# Side-chain changes in a minibinder for ribosomal RNA small subunit methyltransferase G

The target was ribosomal RNA small subunit methyltransferase G from Poribacteria bacterium.

Target sequence: MEKQFCHQLEEVFNSTGFPLTPMQTEQLAVYRSELERWNSHINLTALRDDAEIIHKHFLDSVSVLEHCAIEDGHTVIDIGTGAGFPGIVLKIYIPNIHLTLVEASQKKVAFLKYLISQLGLDSSIQVLAERAEICAESDVFVNTYDWVLTRYVASLVQSAAYCLPLLNATGKWIAYKSSEKDVEIRQSRDVLKELGGEIEGMYNSRVAQLNRCYIVIRRVDGGI

Starting binder sequence: MGRLIDAMEGFLALLNDFISELKKGPDSLSDEEKVGYLIILRDMAEAVEKYIDEEIESIRKNN

Predicted complex (target, then binder):
Amino acid sequence: MEKQFCHQLEEVFNSTGFPLTPMQTEQLAVYRSELERWNSHINLTALRDDAEIIHKHFLDSVSVLEHCAIEDGHTVIDIGTGAGFPGIVLKIYIPNIHLTLVEASQKKVAFLKYLISQLGLDSSIQVLAERAEICAESDVFVNTYDWVLTRYVASLVQSAAYCLPLLNATGKWIAYKSSEKDVEIRQSRDVLKELGGEIEGMYNSRVAQLNRCYIVIRRVDGGI
Amino acid sequence: MGRLIDAMEGFLALLNDFISELKKGPDSLSDEEKVGYLIILRDMAEAVEKYIDEEIESIRKNN
Repeated sequence: MEKQFCHQLEEVFNSTGFPLTPMQTEQLAVYRSELERWNSHINLTALRDDAEIIHKHFLDSVSVLEHCAIEDGHTVIDIGTGAGFPGIVLKIYIPNIHLTLVEASQKKVAFLKYLISQLGLDSSIQVLAERAEICAESDVFVNTYDWVLTRYVASLVQSAAYCLPLLNATGKWIAYKSSEKDVEIRQSRDVLKELGGEIEGMYNSRVAQLNRCYIVIRRVDGGI
Repeated sequence: MGRLIDAMEGFLALLNDFISELKKGPDSLSDEEKVGYLIILRDMAEAVEKYIDEEIESIRKNN
């Protein structure tokens, strides 16, 4: 099981251009093991099998790097991170980012804290047991982030109110969407602009299996 | 020490969630759900104990 998972994981990541070090493979294997353990006892997230974890969660998390240069030293906030996607996977892949995870569910916060302790990522990750709206009103977090990540948001327009204030002057908000949402996203463009956000680009993952579109939004008002 | 803090905070978060659910009444959680919480809390308690031991040893080595 564990050995077969690591083999499958490395095969997928190598073939899609995201090679893993042995330590990163081990960290992702622990992550998968903890997801399975918690899901067997507490309904944490919907998981079906190893292929879904590898593609829809692990690979999906890093495939943003096809178009967005998230690098060591960057400040990253993952809004509504859930079980840590995409944020923790990105931290494993790019170890020197400064990561903030925002999650309001105490059950999910417990999982995140436990997982971070098991992975040894302790002082390099901050977990905020808060609603996103509260973070966006705080002087500590406003104008702070190079990257704001959202994966499970229902609407770009609704999310803009708490995503845009978190960006620093050159920061970008990346919304993970399915490829089928292209029409909805184009229709949001004018309203986003009125809210001080501009769609810089819309990029499909080169891995068609993911069915993933990355919407890159920058702040155009108040950034001065 | 940061690893121990994260483990303790995770344990405290799940413990508080469980207590909050139990306080809603005897039918708020099924027996299966209660067992699930207890199993995970036990895993977390074992991690906290391990990290406490590691911190004690680390402090003693520096003296």

All structures and outcomes here were computed, with each predicted complex judged at its interface, and none was measured.

## Glu9→Asn

With Glu9→Asn, the binder was expected to bind far less tightly than its parent, the starting design. Glu9, on the binder's first helix, lay against the target's Lys113 and formed a salt bridge with it. Asn still touched the lysine, but its shorter, neutral side chain could not supply the opposite charge. The lost salt bridge was the likely cause, and the parent kept Glu9.

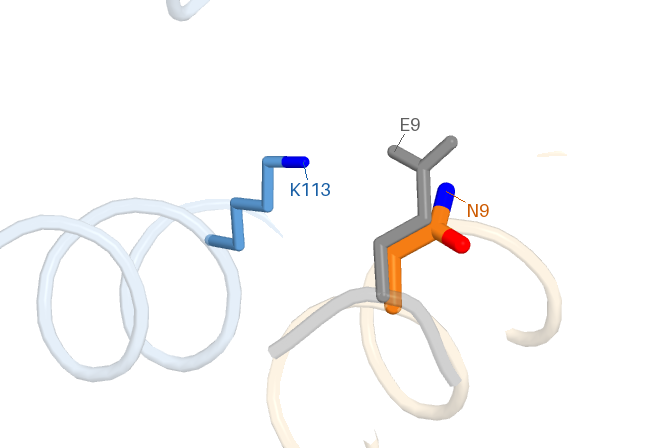
Glu9→Asn beside the target's Lys113, with the old side chain in gray, the new one in orange and target residues in blue. Each close-up shows one of several predicted models, with close polar atoms joined by dashes; the discussion ignores those that don't recur across predictions.

## Tyr51→Ser

Tyr51→Ser brought predicted binding down relative to the parent. From the binder's second helix, Tyr51 reached across to hydrogen-bond with the target's Gln118. Ser only grazed the target's Ser117, and the binder's Arg3 also lost its hydrogen bond to the Gln118 backbone. Both Tyr and Ser carry a hydroxyl, but it apparently took the length of the aromatic ring to put that group within reach of Gln118. Tyr51 stayed.

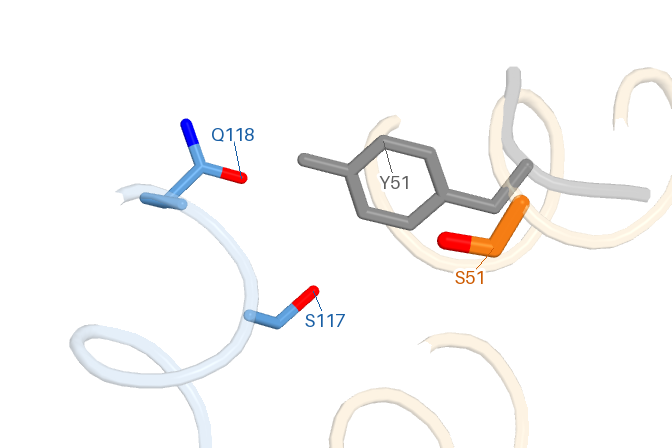
Tyr51→Ser, shown with the target's Ser117 and Gln118.

## Gly10→Ser

The computed outcome for Gly10→Ser, set against the parent, was a large loss. Gly10, on the first helix, only brushed the target's Ala110 and Lys113. Ser pressed against both of these and Tyr114, and hydrogen-bonded to the backbone of Ala110 and Tyr114. Elsewhere, the binder's Ile40 lost contact with the target's Arg37.

Extra contacts can look attractive, but where helices approach closely, even a small side chain may force them to shift. My reading is that Gly allowed a fit that Ser crowded. The change was dropped.

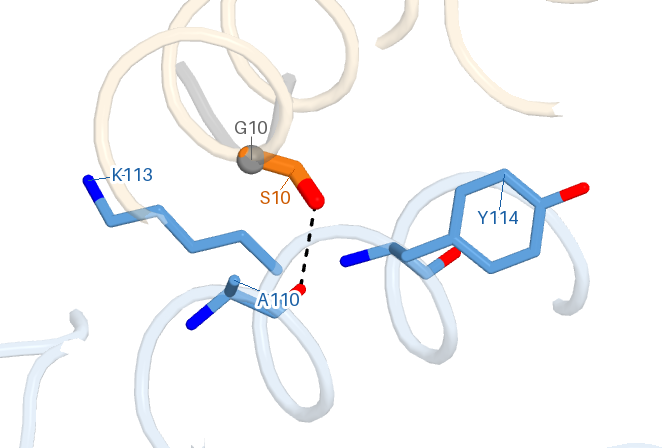
Gly10→Ser, shown with the target's Ala110, Lys113 and Tyr114.

## Arg3→Gln

The Arg3→Gln mutant was modelled as associating with the target less readily than the parent. Arg3, near the start of the first helix, rested on the target's Ser117 and hydrogen-bonded to the backbone of Ser117 and Gln118, at the end of a target helix. Gln kept the bond to Ser117, lost the one to Gln118 and lay against the target's Gly120.

Backbone carbonyls at a helix end are good partners for a long, positively charged hydrogen-bond donor. Gln, shorter and neutral, seemed to do only part of that job, so Arg3 remained.

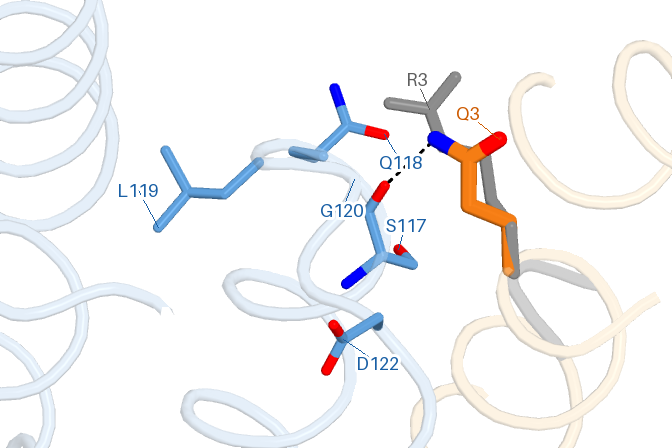
Arg3→Gln, with target residues including Ser117, Gln118 and Gly120.

## Arg3→Ala

All told, the Arg3→Ala mutant was predicted to bind much more weakly than the parent. A methyl group cannot donate hydrogen bonds, and Ala gave up the links to the target's Ser117 and Gln118 backbone, touching Asp122 in a target loop instead.

The effects spread. The binder's Tyr51 switched its hydrogen bond from Gln118 to Ser117, while its Leu14 and Ile40 lost contact with the target's Ile42 and Arg37, respectively. New contacts, from binder Asp17 to target Lys107 and from binder Met44 to target Ala110, did not compensate. This suggested that Arg3 helped position the whole binder, and Ala was not kept.

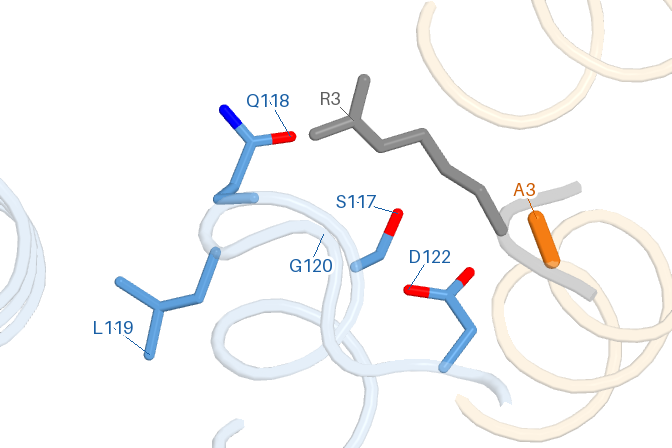
Arg3→Ala, with target residues including Ser117, Gln118 and Asp122.

## Arg3→Pro

With Arg3→Pro, the binder was expected to hold the target far less tightly than the parent did. Pro made none of the arginine's hydrogen bonds and only skimmed the target's Asp122. As with Ala, the binder's Leu14 left the target's Ile42, Ile40 left Arg37, and Tyr51 lost its bond to Gln118, while Asp17 picked up Lys107.

Pro is often tolerated in the first turn of a helix, so the resemblance to Ala pointed more to the missing donor side chain than to a backbone problem. The parent was unchanged.

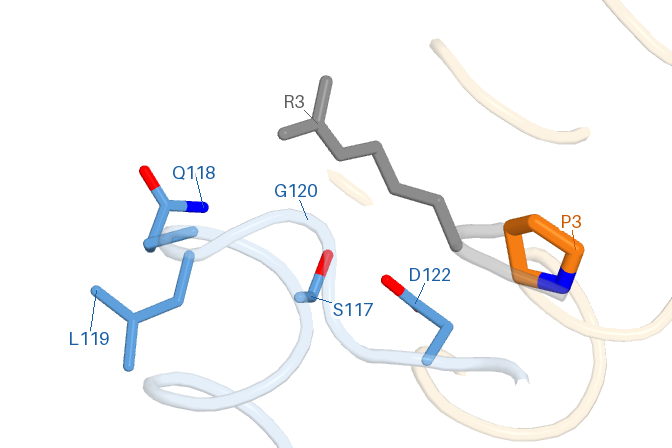
Arg3→Pro, shown near the target's Ser117, Gln118 and Asp122.

## Glu9→Leu

Glu9→Leu sent predicted binding sharply down from the parent's level. Leu still lay against the target's Lys113, whose long aliphatic stem can accept a hydrophobic neighbor, but the salt bridge was gone. The binder's Arg3 also lost its bond to the Gln118 backbone, Leu14 lost the target's Ile42, and Asp17 moved from the target's Gln106 to Lys107. Like Asn, Leu suggested that touching this lysine was no substitute for pairing with its charge. Glu9 was retained.

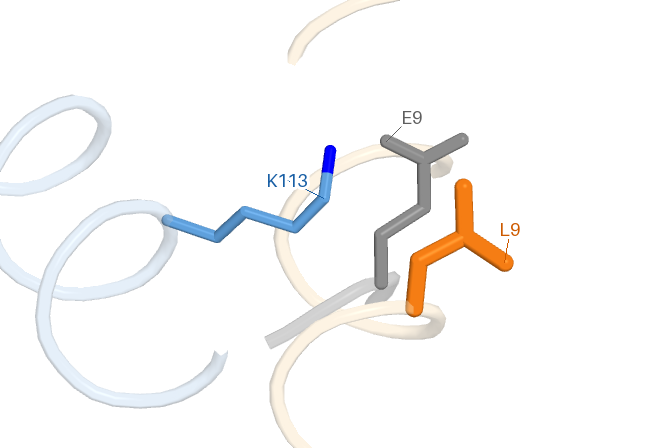
Glu9→Leu beside the target's Lys113.

## Asp6→Asn

For Asp6→Asn, the predicted outcome relative to the parent was a gain. Asp6, on the first helix, sat against the target's Ser117. Asn made only light contact with the target's Lys113, Tyr114, Ile116, Ser117 and Asp122, so the contacts did not clearly explain the improvement.

One possibility is electrostatic. Asn has nearly the same shape as Asp, but it removes a negative charge near the target's Asp122 and adds a hydrogen-bond donor. This mutant became the parent.

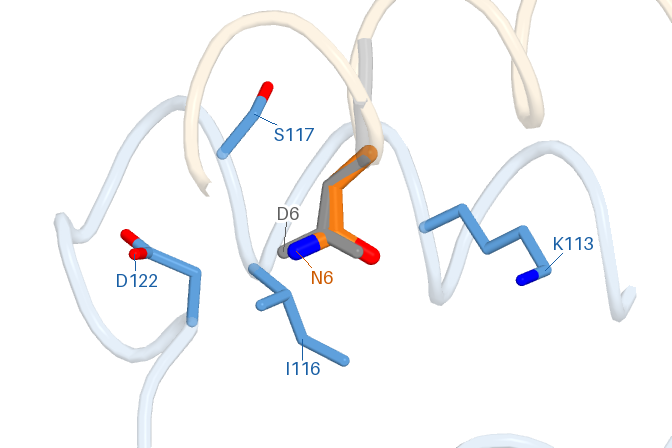
Asp6→Asn, shown with the target's Lys113, Ile116, Ser117 and Asp122.

## Arg3→Tyr

The Arg3→Tyr mutant was computed to associate far less readily than the new parent carrying Asn6. In that parent, Arg3 lay against the target's Ser117 and hydrogen-bonded to its backbone. Tyr lost both interactions and rested on the target's Asp122. Much as with Ala, the binder's Tyr51 traded Gln118 for Ser117, Ile40 lost the target's Arg37, and Met44 gained Ala110.

Bulk was evidently not enough, and a rigid ring probably could not aim its hydroxyl where the flexible arginine reached. Arg3 stayed.

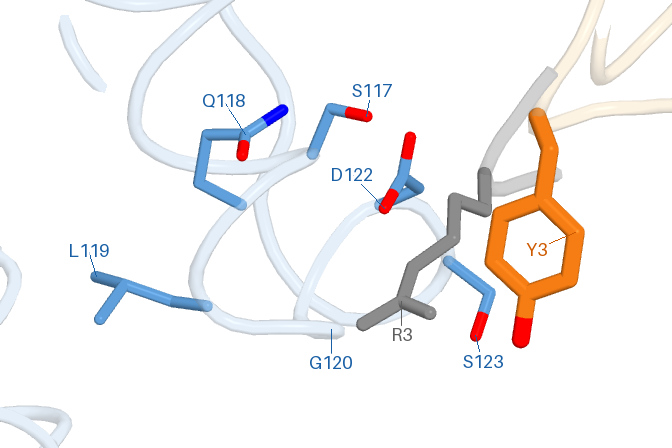
Arg3→Tyr, with target residues including Ser117, Gln118 and Asp122.

## Arg42→Lys

On balance, the Arg42→Lys mutant was predicted to bind about as strongly as the parent. At this position on the binder's second helix, neither side chain made a persistent contact with the target. The change also preserved the positive charge, so there was little reason for the interface to respond. The parent kept Arg42.

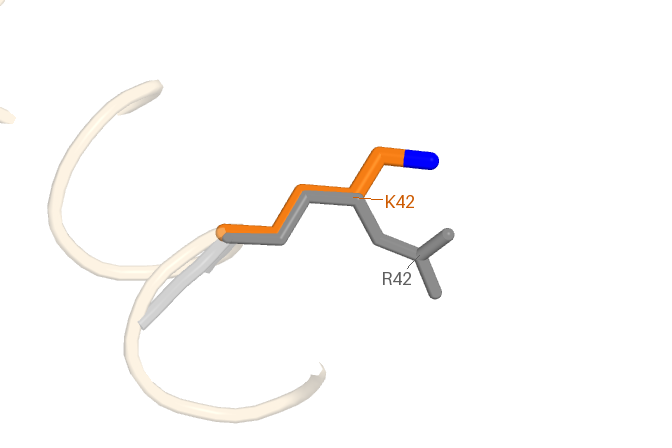
Arg42→Lys on the binder, with no target residue close enough to be drawn.

## Ile39→Asn

With Ile39→Asn, binding was expected to be much weaker than the parent's. Ile39, on the second helix, leaned against the target's His41, and so did Asn, so the identity of the partner did not explain the drop. Plausibly, a branched hydrocarbon covered the histidine ring better than a small polar amide, which also costs more to strip of water. The change was discarded.

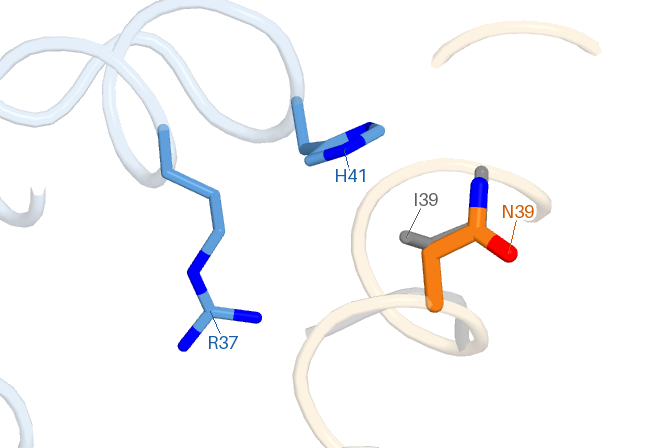
Ile39→Asn, shown with the target's Arg37 and His41.

## Glu9→Arg

Glu9→Arg left predicted binding far below that of the parent. Arg still touched the target's Lys113, but the salt bridge gave way to two positive charges at close range. The binder's Ile40 also lost contact with the target's Ile42. Repulsion may have contributed, although neutral Asn and Leu had also fared very poorly. The common factor was the missing carboxylate, and Glu9 stayed.

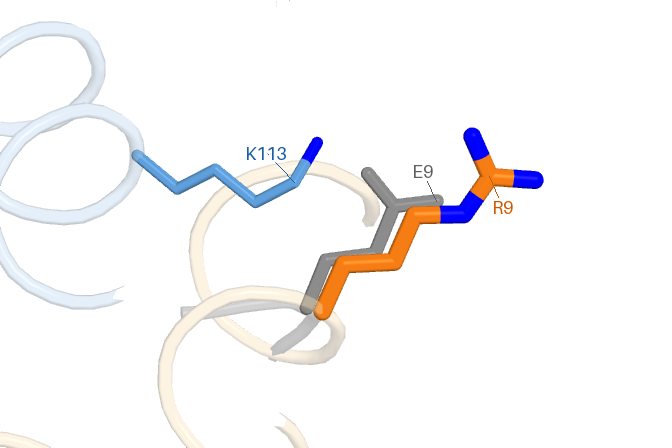
Glu9→Arg beside the target's Lys113.

## Asp17→Gln

The computed result for Asp17→Gln was a wash against the parent. Asp17, farther along the first helix, lay against the target's Gln106, and Gln did the same. Although the target's Lys107 was nearby, Asp17 had no salt bridge to lose, which may be why its charge was dispensable when that of Glu9 was not. Gln was not carried forward.

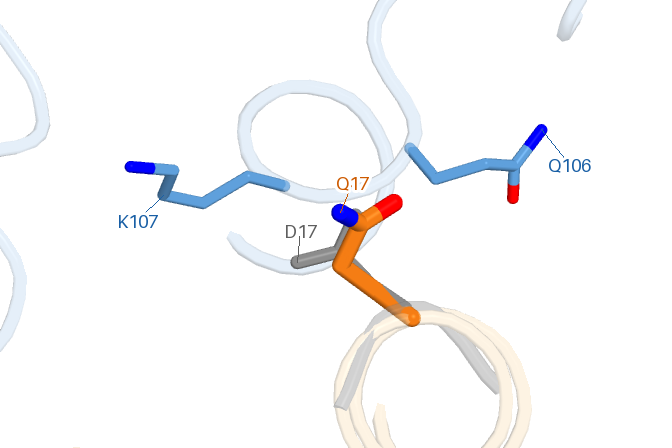
Asp17→Gln, shown with the target's Gln106 and Lys107.

## Ile39→Met

The Ile39→Met mutant was predicted to associate less readily than the parent. Met preserved the contact with the target's His41, but the neighboring binder residue Ile40 lost its contact with the target's Arg37. The penalty was smaller than for Asn, consistent with a preference for a nonpolar side chain here. The remaining gap suggested that shape mattered too, with compact, branched Ile fitting better than long, flexible Met. Ile39 remained.

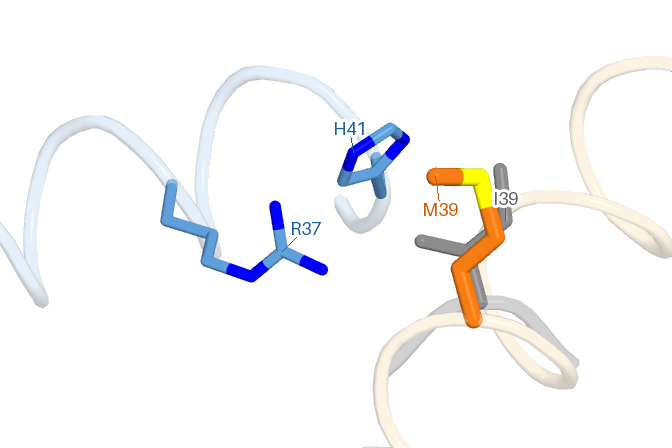
Ile39→Met, shown with the target's Arg37 and His41.

## Met44→Trp

Overall, the Met44→Trp mutant was modelled as binding far more weakly than the parent. Met44, on the second helix, nestled against the target's Trp38 and Tyr114. Trp kept those partners and reached the target's Lys113, while the binder's Asn6 gained contact with that lysine and hydrogen bonds to it, including to its backbone.

However, the binder's Arg3 lost its hold on the target's Ser117, and Ile40 lost Arg37. The large, rigid indole probably displaced the binder from a site that flexible Met could fill comfortably. Met44 was kept.

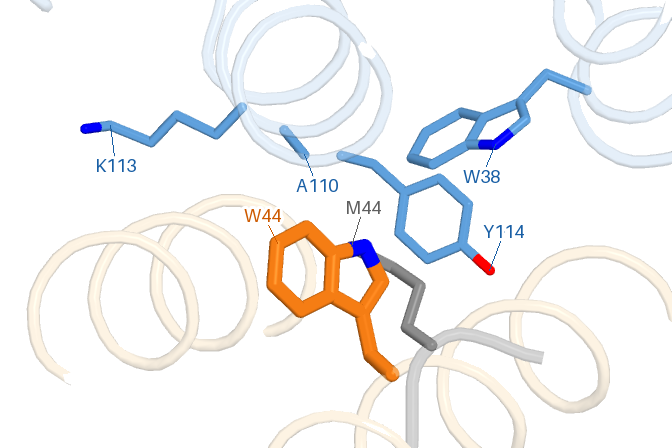
Met44→Trp, shown with the target's Trp38, Ala110, Lys113 and Tyr114.

## Asp17→Val

With Asp17→Val, the binder was expected to bind more tightly than the parent. Val lay against the target's Gln106 just as Asp had, so no new partner accounted for the gain. Since Gln had made little difference, removing the charge was unlikely to be the whole explanation. A small nonpolar side chain may have sat better against the hydrocarbon part of Gln106. This change was kept.

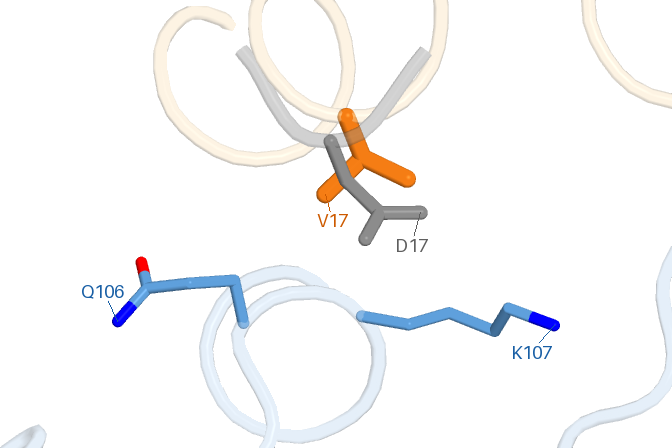
Asp17→Val, shown with the target's Gln106 and Lys107.

## The final design and what this target wants

The best design overall combined Asp6→Asn and Asp17→Val, and was predicted to bind better than the starting design.

Final binder sequence: MGRLINAMEGFLALLNVFISELKKGPDSLSDEEKVGYLIILRDMAEAVEKYIDEEIESIRKNN

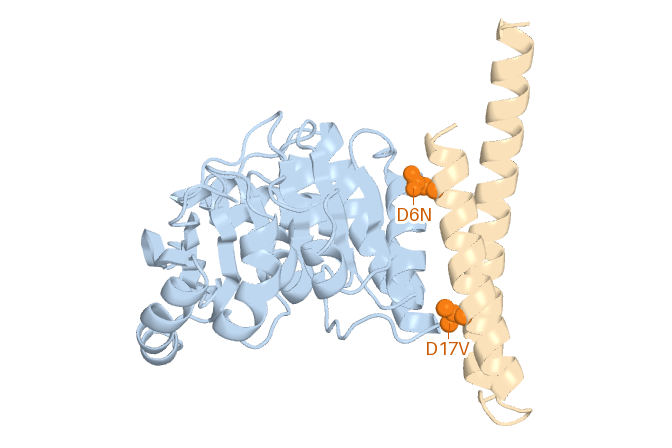
The final complex, with the target in pale blue, the binder in pale orange and the side chains that differ from the start as orange spheres.

The final interface was confidently predicted. Asn6 now hydrogen-bonded to the target's Asp122, in keeping with the proposed benefit of an amide there. Arg3 lay against the target's Ser117 and Asp122 and bonded to the latter through its own backbone, so its exact hydrogen bonds varied between models.

The predictions favored a nonpolar center on the binder: Ile39 against the target's His41, and Met44 against Trp38 and Tyr114. The binder's Leu14 and Ile40 also covered the target's Trp38 and Ile42, Ala13 met Ala110, Tyr37 met Ile42, and Asp43 formed a salt bridge with Arg37, though none of these positions was varied.

Around that center, the predictions favored a negative charge at binder position 9 for the target's Lys113, the long donor side chain of Arg at 3 near Ser117, and the reach of Tyr at 51 for Gln118. They preferred a neutral amide at 6 and a small hydrophobic side chain at 17, while position 42 accepted Arg or Lys. They disfavored losing the charge at 9, replacing Arg3, shortening Tyr51, and putting a polar or more flexible residue at 39. Added bulk at Gly10 or Met44 was also disfavored, even though it created new contacts.